Side-chain replacements in a minibinder against a Devosia response regulatory domain

The target is a response regulatory domain-containing protein from unclassified Devosia.

Target sequence: MQEPARILVVDDDINVLREAERIIRSAGHVPMSIGAPQAALQMARSMAPSVILLDVLMPGFDGWDVLAALRADPQTGDIPVIMICMLGEHSDALAAGAAGSVNKPLQAAAVSAEISRVLAHAMLRQTLRA

Starting minibinder: SESEPTLTKHKVENDAGEDVVVYLFSFTDKDKDGDDTTIYVAFVSDDDEDFLESKDLRSVYDIEDDDDDNTLYAYYYDDDDEEVEVKIDLD

Co-folded model of the target and the binder:
Amino acid sequence: MQEPARILVVDDDINVLREAERIIRSAGHVPMSIGAPQAALQMARSMAPSVILLDVLMPGFDGWDVLAALRADPQTGDIPVIMICMLGEHSDALAAGAAGSVNKPLQAAAVSAEISRVLAHAMLRQTLRA
Amino acid sequence: SESEPTLTKHKVENDAGEDVVVYLFSFTDKDKDGDDTTIYVAFVSDDDEDFLESKDLRSVYDIEDDDDDNTLYAYYYDDDDEEVEVKIDLD
């Protein structure tokens, strides 16, 4: 395990937030969860996370719209986003510009592997740009 | 594109008698009637670092605003999965 990364989780469901935090912490990373999706953009700007886990379905909010807003913003557009999806939405997540996806119910091995893959890819991109 | 959140740091004692640090983010939004409302996001840590340096954060999952006392009541889970309350004086 490399250096701990700060990982933002956006979901209005406390059970999903707690499970994601448990998985992230067990993988050696620092979870930061918000249950208020309307705060996602401003908090991503302030928290400077290395990865964002973003739920697709949140009452009153469309996770795809939140993803679009994050990608359009110059301060957050380079932060890789992993969508928390229902089964079968991985291709949709990639087409929308997410770096990856995981399915509900969250499985520790799948979530940890996707985080690691996305972090490794982001570090390579930063190195090649520099 | 909204205003950037204000971050404040509070050293408080939680209801389990433990000293903790609360990182409180606040920003203004509009409610459904078009009136200003304040949105709060908070994190709790046992360490006393700057927010971006902390490696032991617990997310606050619920915040109740007591307007009469200018006080927030924030709720999170500790390492033992016990619900814990912290009281944050905004004065």

All structures and outcomes described here are computed predictions, and none has been checked by experiment.

The first step is S59T/Y77Q. Binder Ser59 hydrogen-bonds to target Glu21 and the Ser33 backbone, while binder Tyr77 lies against target Arg18. Predicted binding is reduced. Both new residues keep these contacts, which leaves the loss unexplained. The starting design remains the reference, the best design so far, on which each step builds.

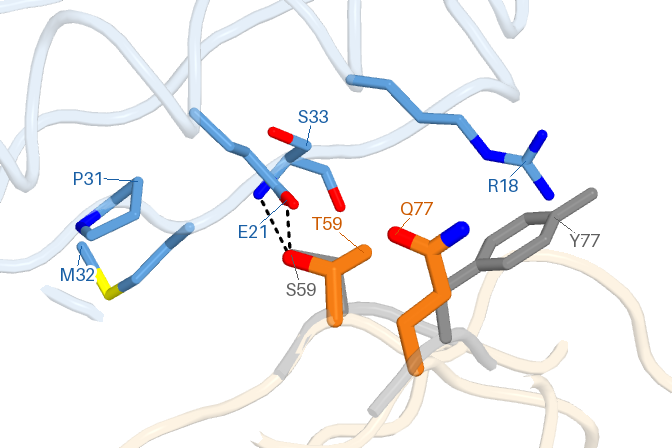
S59T/Y77Q near target Arg18, Glu21 and Ser33, with old side chains gray, new ones orange and target residues blue. In every panel, a dashed line is a polar contact in that particular model; the discussion ignores those that don't recur across predictions.

In E2D/R58Y, binder Glu2 grazes target Gln42 and Arg45, and binder Arg58 sits near the similarly charged target Arg25. Predicted binding is essentially unchanged, and the reference stands. Asp2 has no stable partner and Tyr58 only brushes Arg25, so removing the apparent repulsion brings no net benefit in this pairing.

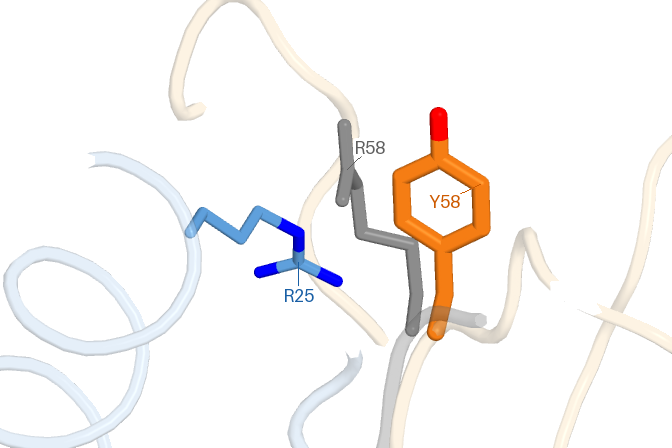
R58Y beside target Arg25.

The next step, F25E/F27D/F43S/Y77F, alters the binder's strands. Phe25 contacts target Met43, Phe27 target Ala39 and Gln42, Phe43 target Met32 and Met47, and Tyr77 target Arg18. Predicted affinity decreases sharply. The binder can no longer be placed reliably, probably because charged or small polar groups cover a methionine-rich surface poorly.

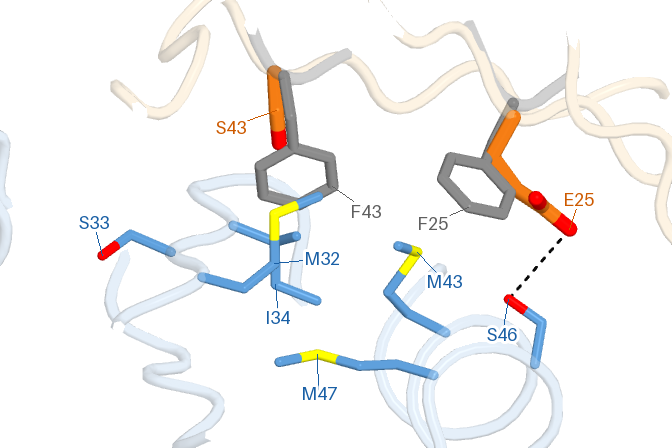
F25E and F43S with target Met32, Met43 and Met47.

S3T/T6I/F27Y/Y77F revisits binder Phe27, on target Ala39 and Gln42, and binder Tyr77, on target Arg18. The binder's Ser3 skims Gln42, and its Thr6 has no lasting contact. Predicted binding is improved, and this design becomes the reference. Thr3 makes a backbone hydrogen bond with Gln42, both rings keep their partners, and Ile6 stays out of the interface. The added bond may help, although no replacement is tested alone.

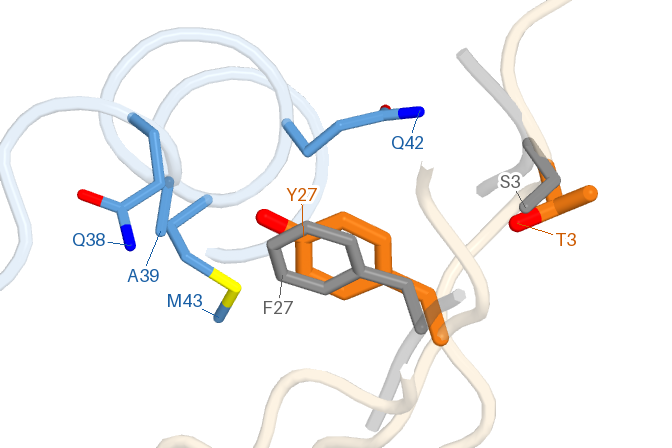
F27Y and S3T near target Ala39 and Gln42.

Y27P/E53W replaces binder Tyr27, which rests on target Ala39 and Gln42, and binder Glu53, which just reaches target Arg6. Predicted binding is greatly reduced. Pro27 disengages, Trp53 makes only glancing contact, and binder Phe51 and Ser54 lose their backbone hydrogen bonds with Arg6. Proline lacks an amide hydrogen and probably disturbs the strand, besides removing the aromatic surface.

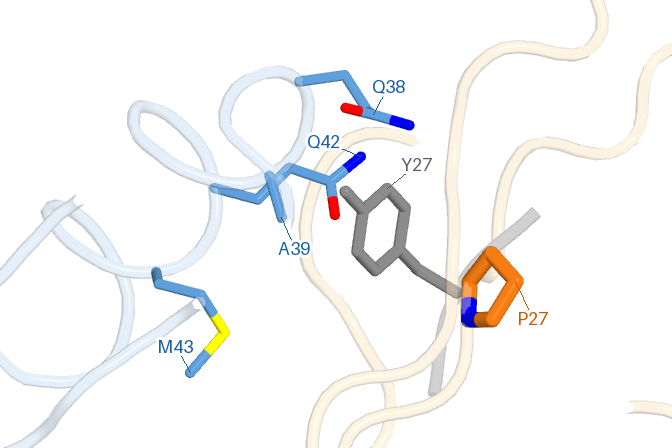
Y27P opposite target Ala39 and Gln42.

P5L/Y27M/S59P/D81N spans the interface. Binder Pro5 and Tyr27 contact target Gln42, binder Ser59 bonds to target Glu21 and Ser33, and binder Asp81 forms a salt bridge with target Arg18. Predicted affinity decreases markedly. Leu5 and Met27 retain their partners, but Pro59 loses serine's hydrogen bonds, Asn81 offers only a neutral hydrogen bond, and the backbone bonds with target Arg6 disappear. These polar losses are a plausible cause.

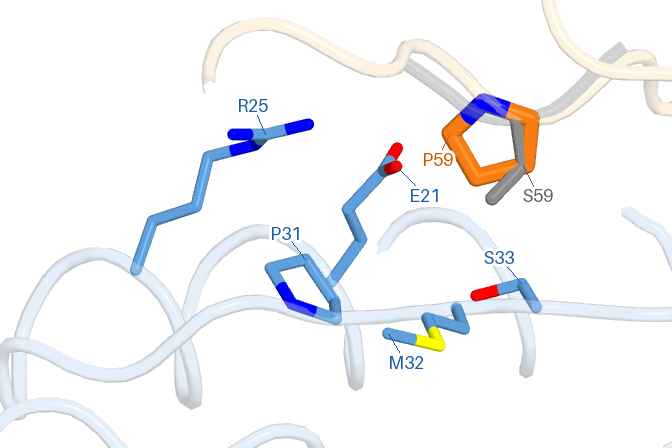
S59P with target Glu21 and Ser33.

In P5I/K55Q, binder Pro5 lies on target Gln42 and binder Lys55 lightly touches target Pro4 and Val30. Predicted binding is reduced. Ile5 adds contact with target Met43 and Gln55 remains marginal, so the contacts offer no explanation; proline's rigidity may matter to this loop.

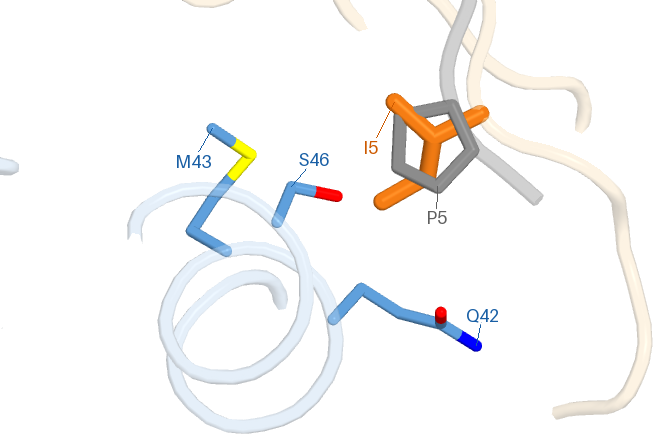
P5I near target Gln42, Met43 and Ser46.

N14D/D15S/K55I/R58L pairs replacements at binder Asn14 and Asp15, neither in stable contact, with others at Lys55, at the edge of target Val30, and Arg58, against target Arg25. Predicted affinity decreases. Ile55 settles on Val30 and Leu58 scarcely meets Arg25. Removing the like charge again fails to give a net gain, and the source of the loss is unclear.

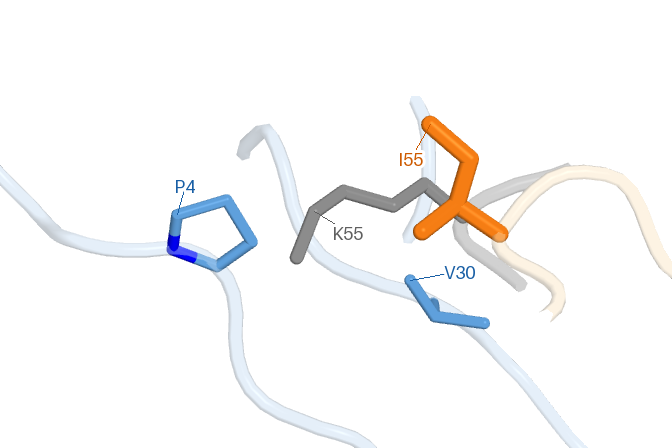
K55I beside target Pro4 and Val30.

F43V/S59Y changes binder Phe43, which covers target Met32 and Met47, and binder Ser59, the partner of target Glu21 and Ser33. Predicted binding is strongly reduced. No dependable arrangement of the complex emerges. Tyrosine may be too bulky for the serine site, while valine probably leaves part of the methionine surface uncovered.

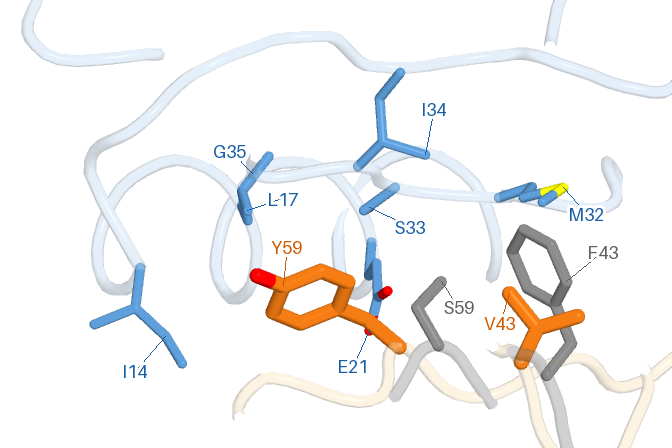
S59Y and F43V with target Glu21, Met32 and Ser33.

In F43V/F51Y/L52M/D81W, both binder phenylalanines contact target Met32 and Met47, Leu52 grazes target Arg6 and Met47, and Asp81 pairs with target Arg18. Predicted affinity decreases. The binder shifts, with Met52 on Arg6 and Trp81 spread over target Arg18, Glu21, Arg22 and Arg25. Neither Val43 nor Tyr51 reaches Met32, and the new contacts apparently fail to offset this and the lost salt bridge.

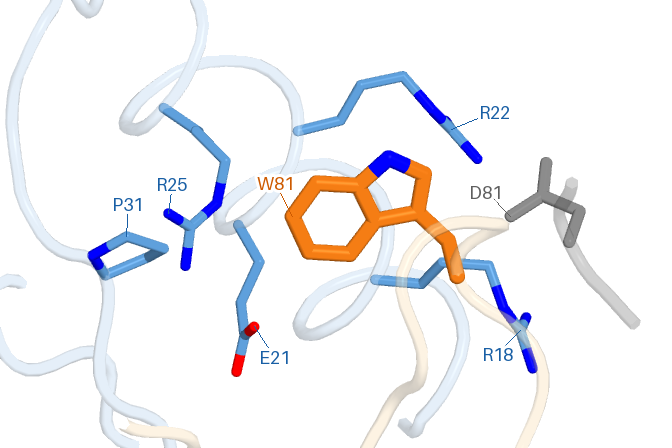
D81W among target Arg18, Glu21, Arg22 and Arg25.

E53A/S54Y concerns the binder loop facing target Arg6, which Glu53 brushes and Ser54 engages through a backbone hydrogen bond. A large decrease in predicted affinity follows. Ala53 has no stable contact, Tyr54 only skims target Val30, and binder Phe51 loses both Arg6 and target Met47. The bulky tyrosine may force the loop into another shape.

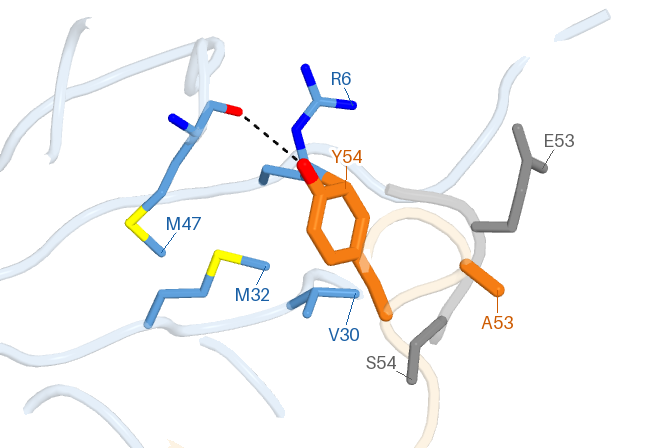
S54Y and E53A near target Arg6 and Val30.

E2T/V41M/F43Y/F51I alters the binder's peripheral Glu2, its Val41 on target Met43, and its Phe43 and Phe51 on target Met32 and Met47. Predicted binding is reduced. Met41 gains target Ile34 and Ala39, and Tyr43 bonds to the target Ser33 backbone but leaves Met47. Ile51 loses Met32 and the backbone bond with target Arg6. The original fit may be worth more than the added contacts.

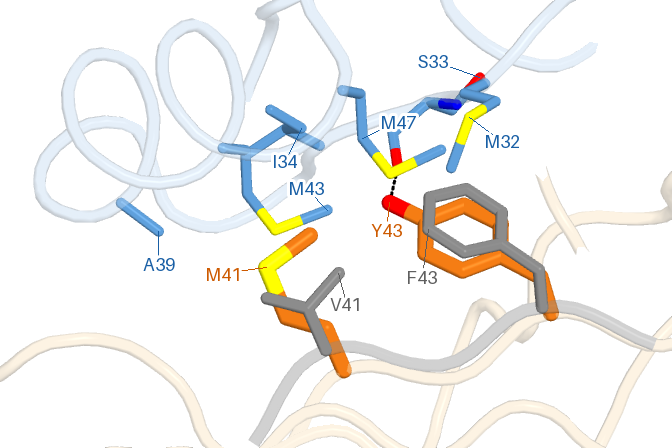
F43Y and V41M with target Met32, Ser33, Ile34 and Met43.

E2A/L52E involves binder residues with only faint contacts, Glu2 with target Gln42 and Arg45, and Leu52 with target Arg6 and Met47. Predicted affinity increases, and both replacements enter the reference. Ala2 rests on Gln42, binder Pro5 gains target Ser46, and binder Phe25 exchanges Ser46 for Met47. Glu52 hardly touches Arg6. Closer packing or longer-range charge attraction could contribute, but the replacements are not separated.

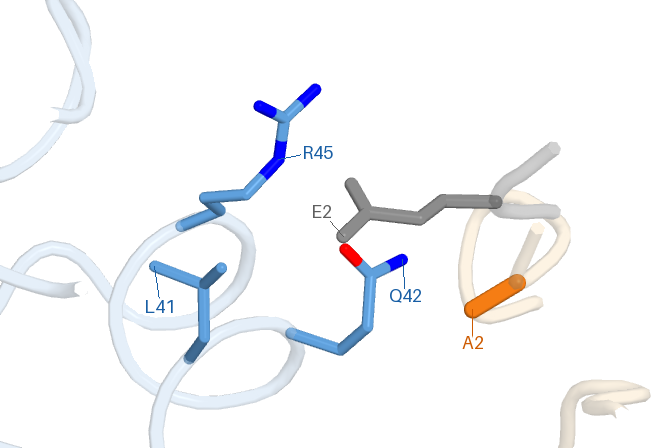
E2A near target Gln42 and Arg45.

In L57R/R58K, binder Leu57 covers target Val30 and Met32 and makes a backbone hydrogen bond with target Arg25, which binder Arg58 also approaches. Predicted binding is greatly reduced. Arg57 keeps the bond but loses the nonpolar contacts, Lys58 disengages, and the backbone bonds with target Arg6 vanish. A charge at position 57 probably suits this hydrophobic patch poorly.

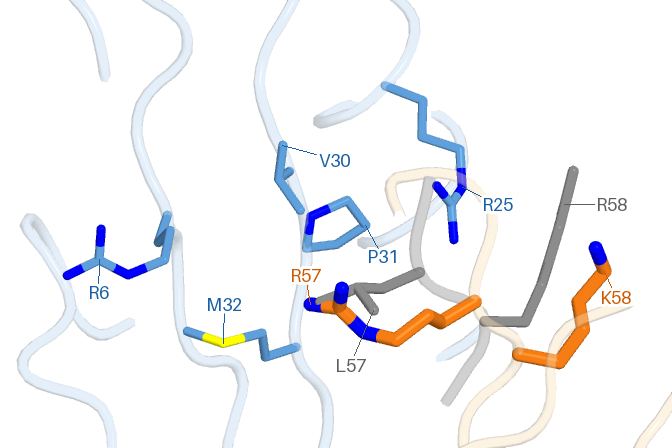
L57R/R58K with target Arg25, Val30 and Met32.

S54N/L57I again replaces the binder leucine on target Val30 and Met32, together with binder Ser54, the partner of target Arg6. Predicted binding is about the same, and the reference is retained. Both new residues preserve the contacts, and binder Glu4 gains a salt bridge with target Arg45. The loop appears to tolerate side chains of similar character.

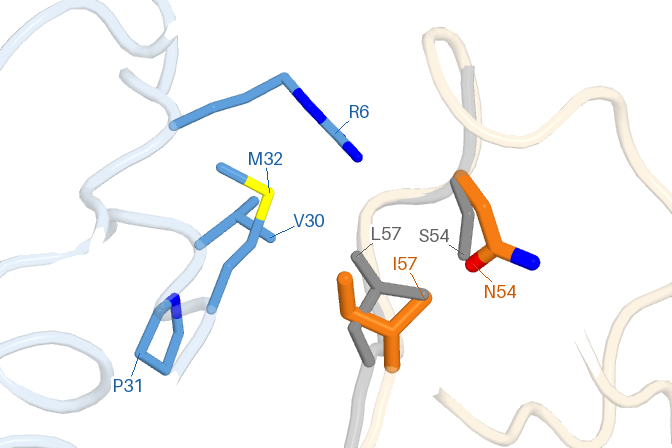
L57I and S54N near target Arg6, Val30 and Met32.

P5L/F43M/K55E/F77Y changes binder Pro5 on target Gln42 and Ser46, Phe43 on target Met32 and Met47, Lys55 on target Val30, and Phe77 on target Arg18. Predicted affinity decreases steeply. The new residues keep most partners, but binder Leu57 leaves Val30 and Met32, and binder Ser59 loses its bond to the target Ser33 backbone. Flexible methionine may support these neighbors less well than a ring, though the other replacements could share responsibility.

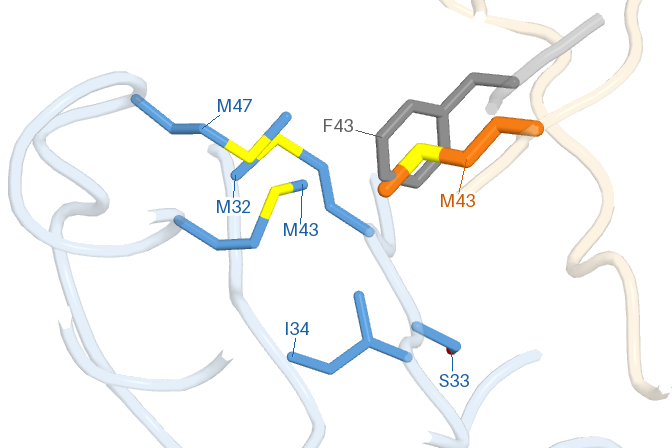
F43M opposite target Met32 and Met47.

In F25L/V41A/F51W/F77Y, binder Phe25 contacts target Met43 and Met47, Val41 target Ile34 and Met43, Phe51 target Arg6, Met32 and Met47, and Phe77 target Arg18. Predicted binding is much reduced. Leu25, Trp51 and Tyr77 keep their partners, while Ala41 loses Ile34 and binder Thr3 loses its bond with target Gln42. A poorer hydrophobic fit is possible, but these modest changes do not fully explain so large an effect.

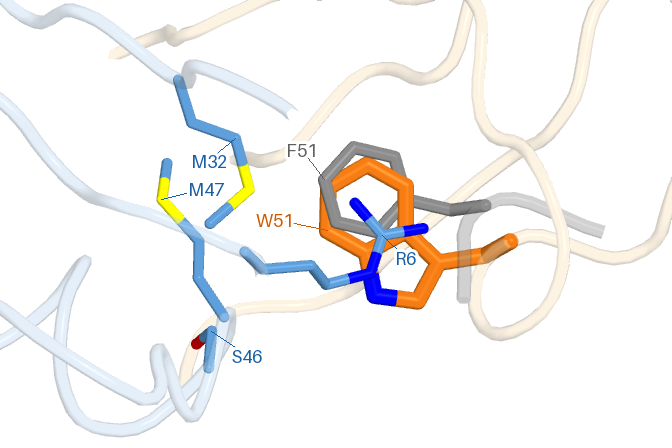
F51W with target Arg6, Met32 and Met47.

The best design overall carries E2A/S3T/T6I/F27Y/L52E/Y77F, and its predicted binding is greatly improved over the start, with a confidently modelled interface.

Final sequence: SATEPILTKHKVENDAGEDVVVYLFSYTDKDKDGDDTTIYVAFVSDDDEDFEESKDLRSVYDIEDDDDDNTLYAYYFDDDDEEVEVKIDLD

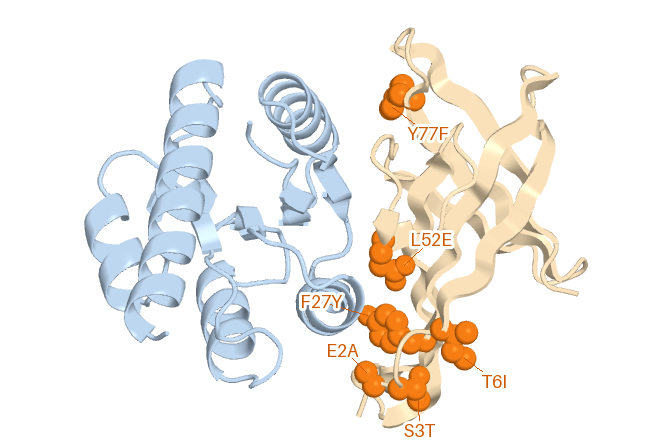
The final complex, with the target pale blue, the binder pale orange and side chains that differ from the start as orange spheres.

The predictions favor a binder that covers target Met32, Met43 and Met47 and nearby Val30 and Ile34 with well-fitted hydrophobic groups: phenylalanine at binder positions 25, 43 and 51, valine at 41, and leucine or isoleucine at 57. Around target Gln42 they favor binder Ala2, Thr3, Pro5 and an aromatic residue at 27, and binder Tyr61 and Phe77 cover target Ile14 and Arg18. The favored polar contacts join binder Ser59 to target Glu21 and Ser33, binder Asp81 to target Arg18, and binder positions 51 and 54, the latter small and polar, to target Arg6 through backbone hydrogen bonds.

The predictions disfavor charges on the hydrophobic patch, proline at binder position 27 or 59, bulky rings at 54 or 59, and resizing of the central hydrophobic residues, even when this adds contacts. Because every step combines replacements, these preferences for single positions remain inferences.